# Designing a minibinder for a Comamonadaceae N-acetyltransferase

The binder covers an exposed β-sheet edge on this N-acetyltransferase, the adjoining sheet face and a neighbouring helical surface. One binder strand pairs with the edge, and binder helices lie on either side. All structures and outcomes here come from computation, not measurement, and real binding may differ.

Target: MREQLRMKRPSYWEMAIWHKNTLCGLVLGKPSQKRTRLYIEGIEGNPAQHPLKGKIIAIALIASEMYADSIGCDQVWLVEPDPLLLDTYKRAGYNLVLPNKLLKRVFRLKSFATKEL

Starting binder: MDEKVEETKKEFQEIVKRDTITLEDQQALKDFISAALAEYVEEEDKKDDDDHEEERLTIQISDDFTIHFTFHNTNDNDEFRRRLERFKAAFEE

Co-folded model of the target and the binder:
């Protein structure tokens, strides 16, 4: 699967999570230039009540990881993860890369949550 | 009708009913999504058409639970950034 999808080489990928006619979640991601990493630039959950409430992050991470694997990436990198979700990402097996306040301000370093596939 | 597909759909209907997503539910989703991606790749290998600007894969997890993948074949960083901004605004009040 991974090598076959590599031949298509899409530039970026998005995902929508639906329950009936309700949009429950969205993911937007882009592989690195050498396709060693899948960068997840956005994960958004519908704040309204719906049956998938509370499950969107788990579903999004699963789908992102399976997609990353299918295109030959060996890592998933969540870009600038929401600080309120860091424990959630850690429990999902992600390693946190959190530059201190000085490094972020002076060197414009980004925070990441990263996972080896 | 494919009995394996029907049984899998019944299992996923329970995911929506439960308060949390279990480790067993997560593994089932991984297996189902991986299989859908493999099937999609097989069907795309039979097509000799590289001109599509975007391609879509619909993964019907259960009767009411659907995941849509959209693959964008354009290398346009400005379009990606515009989509990201619209994406962040999709659920804003």

Each mutant is compared with the incumbent, the best design so far. Mutations are always in the binder, and the residues they contact are the target's.

## The strand edge and its surroundings

Strand residues Thr66 and His68 pair with target Trp18 and Ala16, and His68 also leans on Trp18. Helical Arg83 contacts target Tyr12 and salt-bridges Glu14. Is binding impaired by p.Thr66Tyr, p.His68Val and p.Arg83Ser?

Prediction: No, it is enhanced, and this mutant becomes the incumbent. Tyr66 lies against Trp18 and hydrogen-bonds to the Lys20 backbone, while Val68 maintains strand pairing. These features may outweigh the lost salt bridge.

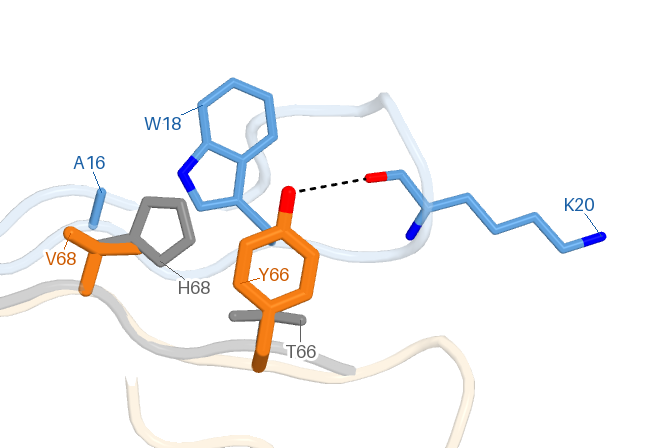
Mutations p.Thr66Tyr and p.His68Val (old side chains gray, new orange) beside target Ala16, Trp18 and Lys20 (blue). Only one of the repeated predictions is pictured each time, with dashes for its possible hydrogen bonds; the description keeps to bonds found in a majority of the models.

Val41 touches target Met7, Thr70 pairs with Glu14, and Phe80 rests on Tyr12, Leu28, Lys30 and Glu41. How do p.Val41Glu, p.Thr70Arg and p.Phe80Glu affect the bound state?

Prediction: It is destabilised. Arg70 keeps only backbone pairing, and Glu41 of the binder makes little contact. Glu80 salt-bridges target Lys30 but leaves Leu28, probably a poor trade.

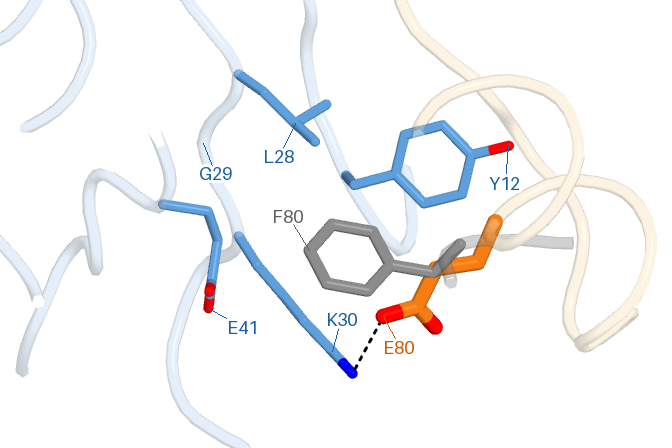
p.Phe80Glu near target Tyr12, Leu28, Lys30 and Glu41.

## The pairing strand and the C-terminal loop

In the strand, Phe65 contacts target Leu52 and Ile59, and Ile67 contacts Met15. Loop residue Phe91 nestles among target Leu23, Gly25, Leu26 and residues 44–47. Do p.Phe65Val, p.Ile67Ala and p.Phe91Gln raise, lower or preserve binding?

Prediction: They lower it sharply, leaving no reliable placement. Trimming hydrophobic surface at all three sites probably removes too much support.

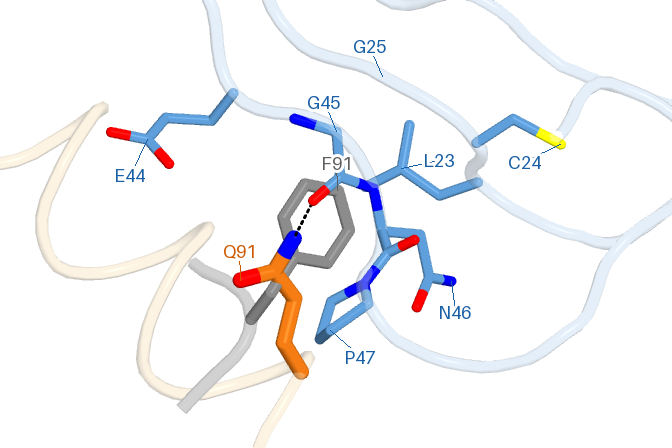
p.Phe91Gln near target Leu23, Gly25 and Pro47.

Val16 touches target His19 and, like Arg18, forms a backbone hydrogen bond with Lys55. Phe91 occupies its pocket. Is binding impaired by p.Val16Phe, p.Arg18Ala and p.Phe91Tyr?

Prediction: Yes. Phe16 reaches Leu52 and Ala18 retains its bond, but Tyr91 finds no lasting partner. The pocket may not accommodate an added hydroxyl.

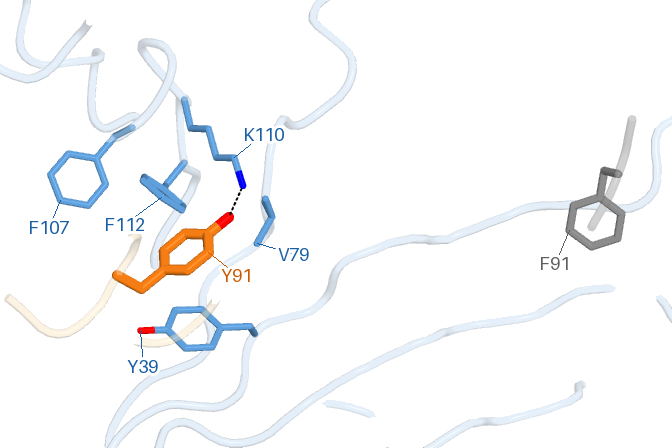
p.Phe91Tyr, with the old binder overlaid on the new pose, near target Tyr39, Phe107 and Phe112.

Asp64 contacts target His19 and Lys20, Phe71 sits among Pro10, Trp13 and Tyr67, and Glu79 hydrogen-bonds to Tyr12. What do p.Asp64Glu, p.Phe71Tyr and p.Glu79Arg do to the bound state?

Prediction: It is greatly destabilised, with no dependable pose. Burying a hydroxyl at position 71 could be costly, though the cause is unresolved.

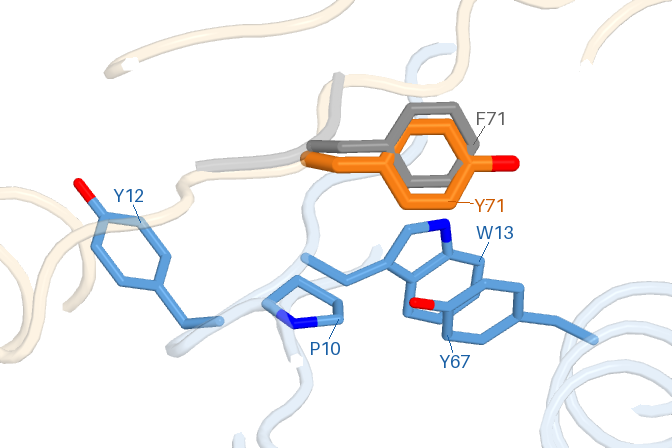
p.Phe71Tyr among target Pro10, Trp13 and Tyr67.

Asn73 grazes target Lys8, Pro10 and Ser11, while Phe91 spans Leu23 to Pro47 across its pocket. Do p.Asn73Ser and p.Phe91Leu raise, lower or preserve binding?

Prediction: They lower it. Ser73 gains a backbone hydrogen bond with Ser11, but Leu91 reaches only target Glu44, suggesting it underfills the pocket.

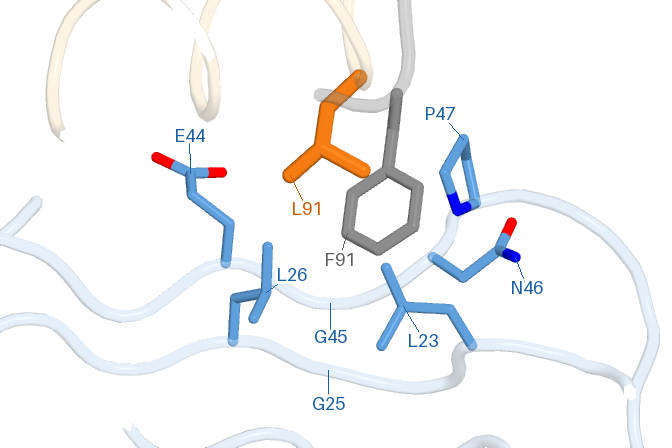
p.Phe91Leu near target Leu26, Glu44 and Pro47.

Phe69 sits among target Trp13, Met15, Ala63 and Tyr67, and Thr70 lies against Glu14. Is binding impaired by p.Phe69Trp and p.Thr70Arg?

Prediction: Not at all; it is enhanced, making this the incumbent. Trp69 meets the same partners with a larger ring, and Arg70 salt-bridges Glu14. Both may help, although Arg70 formed no such bridge in its earlier combination.

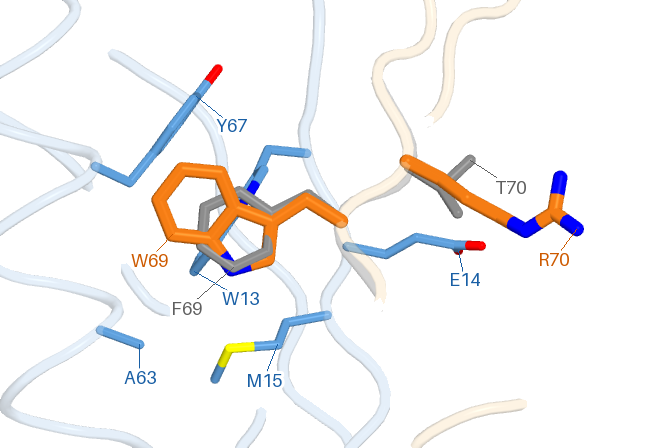
p.Phe69Trp and p.Thr70Arg with target Trp13, Glu14, Met15, Ala63 and Tyr67.

Ile67 touches target Met15 and Ile17, and Phe91 remains beside Leu23 and Pro47. How does the bound state respond to p.Ile67Val and p.Phe91Leu?

Prediction: It is strongly destabilised, and the placement becomes uncertain. Both side chains shrink, plausibly loosening both sides of the sheet.

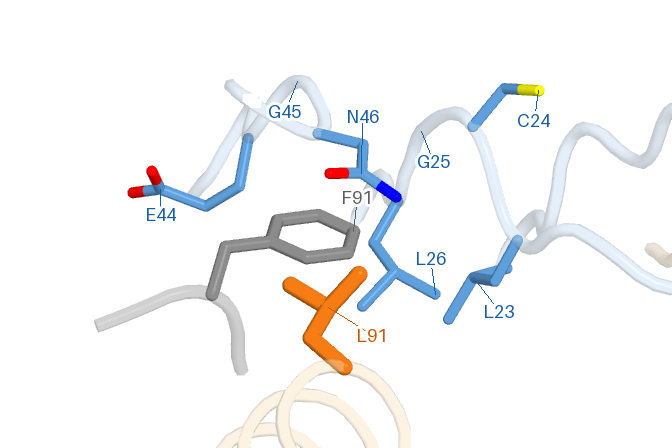
p.Phe91Leu, overlaid on the earlier pose, near target Leu23, Leu26 and Glu44.

Helical Ile33 contacts target Ala63 and Met66, while Ile67 and Phe91 sit as before. Does p.Ile33Phe, together with p.Ile67Val and p.Phe91Leu, raise, lower or preserve binding?

Prediction: The combination lowers it greatly. Phe33 adds Ile59 and Val67 keeps its partners, but Leu91 touches only Asn46 and Pro47, again suggesting poor pocket filling.

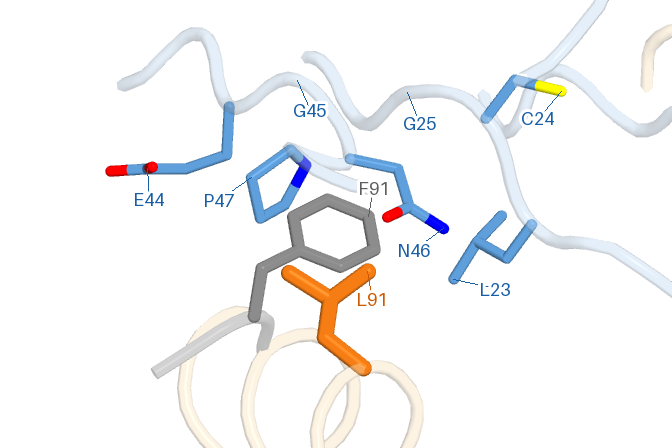
p.Phe91Leu near target Leu23, Asn46 and Pro47.

## The flanking helices

Binder Lys30 rests on target Ile62 and Met66, Val68 pairs with Ala16, and Phe87 covers Glu14, Leu26, Val27 and Leu28. Is binding impaired by p.Lys30Arg, p.Val68His and p.Phe87Arg?

Prediction: Yes, severely. His68 keeps the pairing, and Arg30 and Arg87 salt-bridge Glu65 and Glu14, respectively. However, Arg30 approaches positively charged Lys115 and Arg87 leaves Val27 and Leu28, which may cost more.

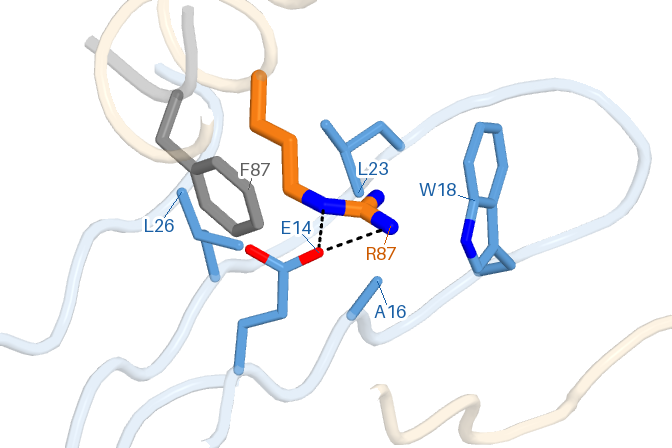
p.Phe87Arg, with the old binder overlaid on the new pose, near target Glu14 and Leu26.

Ile21 touches target Lys55 and Ala58, binder Glu44 salt-bridges Lys8, and Leu84 contacts target Leu28 and Glu41. What is the impact of p.Ile21Tyr, p.Glu44Lys and p.Leu84Phe on the bound state?

Prediction: It is greatly destabilised. Both new rings find partners, but Lys44 faces target Lys8, probably turning attraction into repulsion.

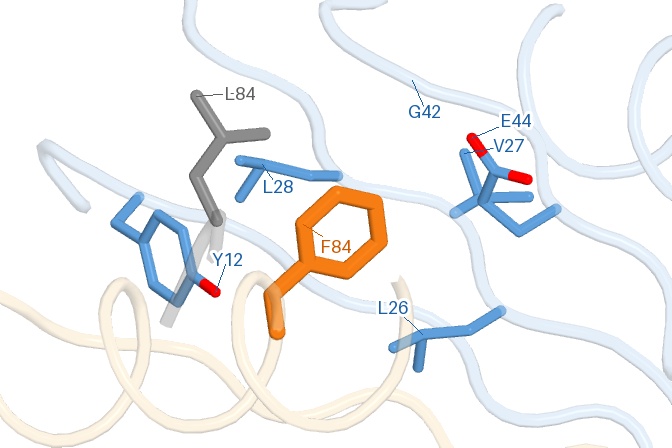
p.Leu84Phe, with the old binder overlaid on the new pose, near target Leu28 and Gly42.

Ile33 lies against target Ala63 and Met66, Phe80 against Tyr12 and Leu28, and Phe91 in its pocket. Do p.Ile33Arg, p.Phe80Arg and p.Phe91Tyr raise, lower or preserve binding?

Prediction: They lower it sharply, and the binder shifts. Arg33 and Tyr91 lose steady contact. Salt bridges from Arg80 to target Glu14 and Glu41 apparently cannot replace hydrophobic burial.

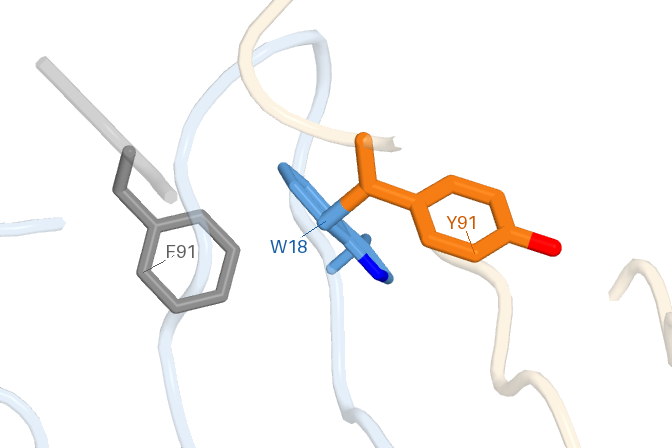
p.Phe91Tyr, with the old binder overlaid on the new pose, near target Trp18.

Binder Glu44 bridges to target Lys8, Tyr66 lies along Trp18, and Phe80 covers Tyr12, Leu28, Lys30 and Glu41. Is binding impaired by p.Glu44Asn, p.Tyr66Arg and p.Phe80Ile?

Prediction: Yes, greatly. Arg66 still contacts Trp18, so likelier causes are the lost Lys8 bridge and Ile80 reaching only target Tyr12 and Lys30.

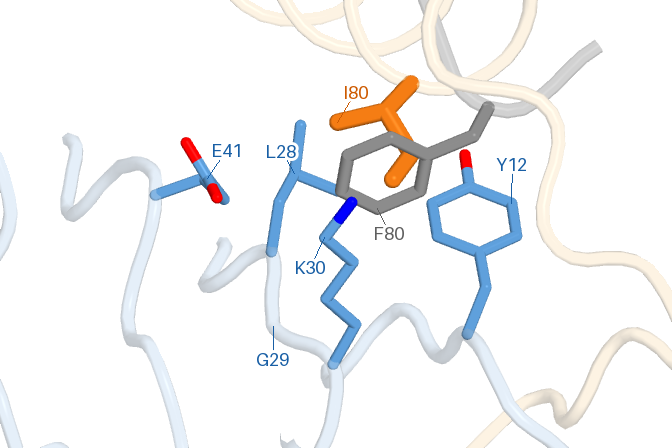
p.Phe80Ile near target Tyr12, Leu28 and Lys30.

Asp19 brushes target Lys55, Gln26 touches Ile62, and Leu37 touches Leu5. How do p.Asp19Ser, p.Gln26Met and p.Leu37Ile affect the bound state?

Prediction: It is strongly destabilised. Ile37 adds Tyr67, but Met26 leaves Ile62, and binder Val16 and Arg18 lose contacts. The binder may sit less snugly along the target helix.

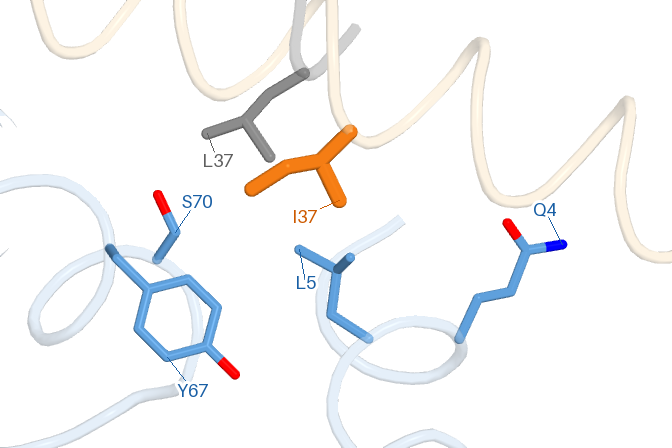
p.Leu37Ile near target Leu5 and Tyr67.

## Strand, helices and connecting loops

Asp64 pairs with target Lys20, Ile67 contacts Met15 and Ile17, and Arg70 salt-bridges Glu14. Do p.Asp64Ser, p.Ile67Thr and p.Arg70Phe raise, lower or preserve binding?

Prediction: They lower it drastically, and no trustworthy pose emerges. Polarity at position 67 and lost charge at 70 could both contribute.

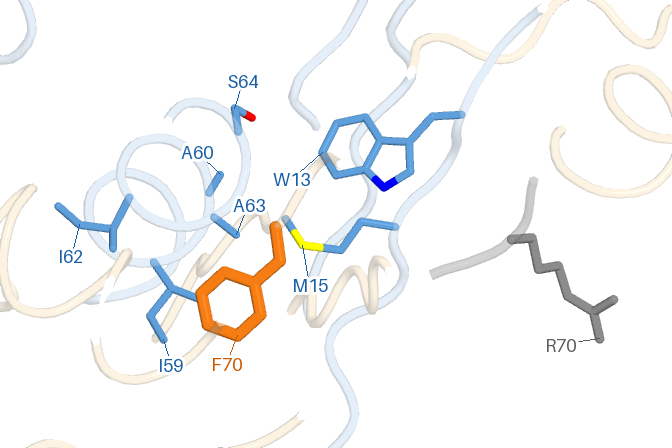
p.Arg70Phe, overlaid on the earlier pose, near target Trp13, Met15 and Ala63.

Val41 touches target Gln4, and Leu84 touches target Leu28 and Glu41. Is binding impaired by p.Val41Phe and p.Leu84Tyr?

Prediction: Yes. Phe41 moves to Tyr67, Ser70 and Ile71, while Tyr84 keeps only Leu28. The extra bulk may disturb how the helices sit.

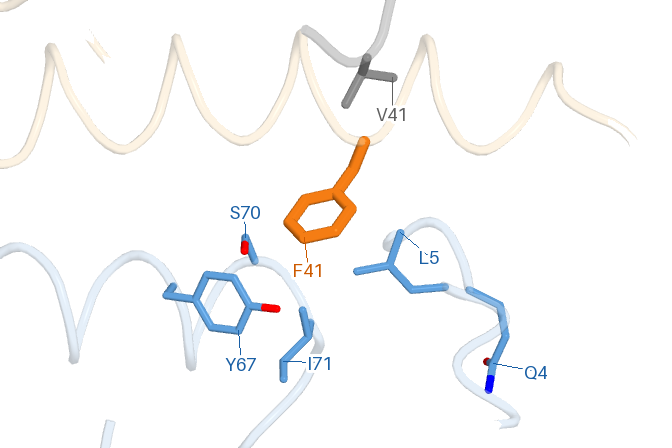
p.Val41Phe near target Gln4, Tyr67, Ser70 and Ile71.

Val16 rests on target Pro51 and Leu52, and Leu37 on Leu5. What do p.Val16Ala and p.Leu37His do to the bound state?

Prediction: It is greatly destabilised. Both replacements only skim the target, and binder Tyr40, Val41 and Glu44 lose contacts, suggesting that their helix loosens.

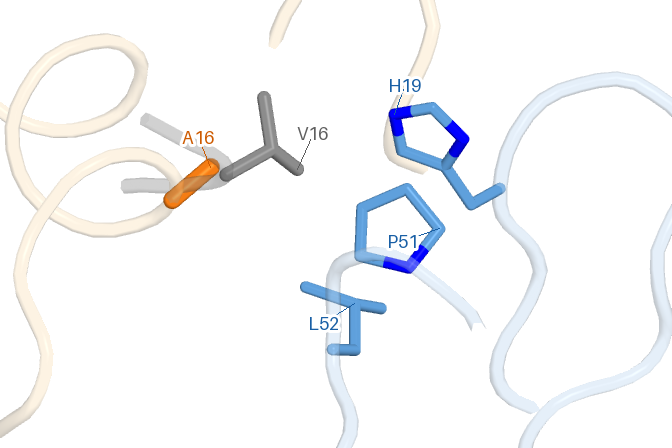
p.Val16Ala near target His19, Pro51 and Leu52.

Loop residues Asp48 and Asp51 have no lasting target partners. Do p.Asp48Gly and p.Asp51Gly raise, lower or preserve binding?

Prediction: They roughly preserve it, and the incumbent stays. Neither glycine engages the target, consistent with a loop outside the interface.

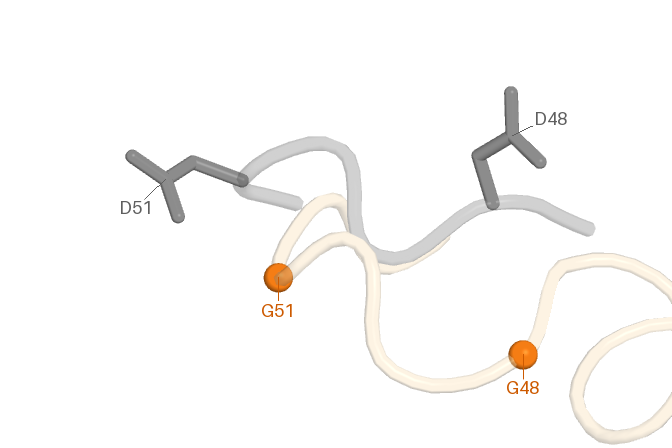
p.Asp48Gly and p.Asp51Gly, with the old binder overlaid on the new pose and no target residue close enough to draw.

Trp69 sits among target Trp13, Met15, Ala63 and Tyr67, and Phe80 against Tyr12, Leu28, Lys30 and Glu41. Is binding impaired by p.Trp69Phe and p.Phe80His?

Prediction: Yes. Phe69 keeps its partners, and His80 hydrogen-bonds to target Glu41. These contacts do not explain the decline, though both rings offer less hydrophobic surface.

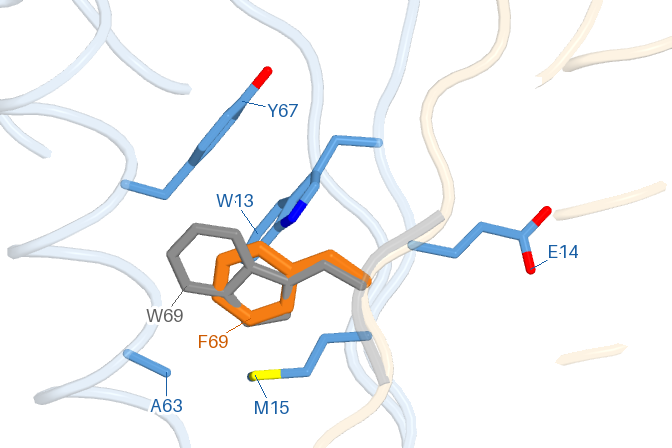
p.Trp69Phe among target Trp13, Met15, Ala63 and Tyr67.

## What this target wants

The best design carries p.Thr66Tyr, p.His68Val, p.Phe69Trp, p.Thr70Arg and p.Arg83Ser. It has a confidently modelled interface and is predicted to bind far better than the start.

Final binder: MDEKVEETKKEFQEIVKRDTITLEDQQALKDFISAALAEYVEEEDKKDDDDHEEERLTIQISDDFYIVWRFHNTNDNDEFRRSLERFKAAFEE

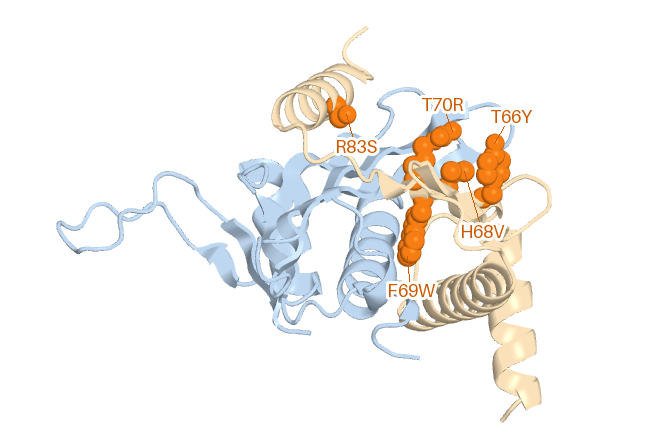
The final complex, with the target pale blue, the binder pale orange and the side chains changed from the start as orange spheres.

Because mutations came in groups, individual roles remain inferences. The predictions favor a binder strand paired with target Ser11–Lys20, with hydrophobic Phe65, Ile67, Trp69 and Phe71 facing the target's helical side. Tyr66 suits target Trp18, and Arg70 complements target Glu14.

Across the sheet face, they favor phenylalanine at binder positions 80, 87 and 91, with leucine at 84. On the other flank, they favor aliphatic Val16, Ile33 and Leu37, and an acidic residue at 44 opposite target Lys8.

The changes to avoid, by these predictions, are shrinking Ile67, replacing Phe91 even with leucine or tyrosine, trading hydrophobic packing for salt bridges, and placing positive charge beside target Lys8.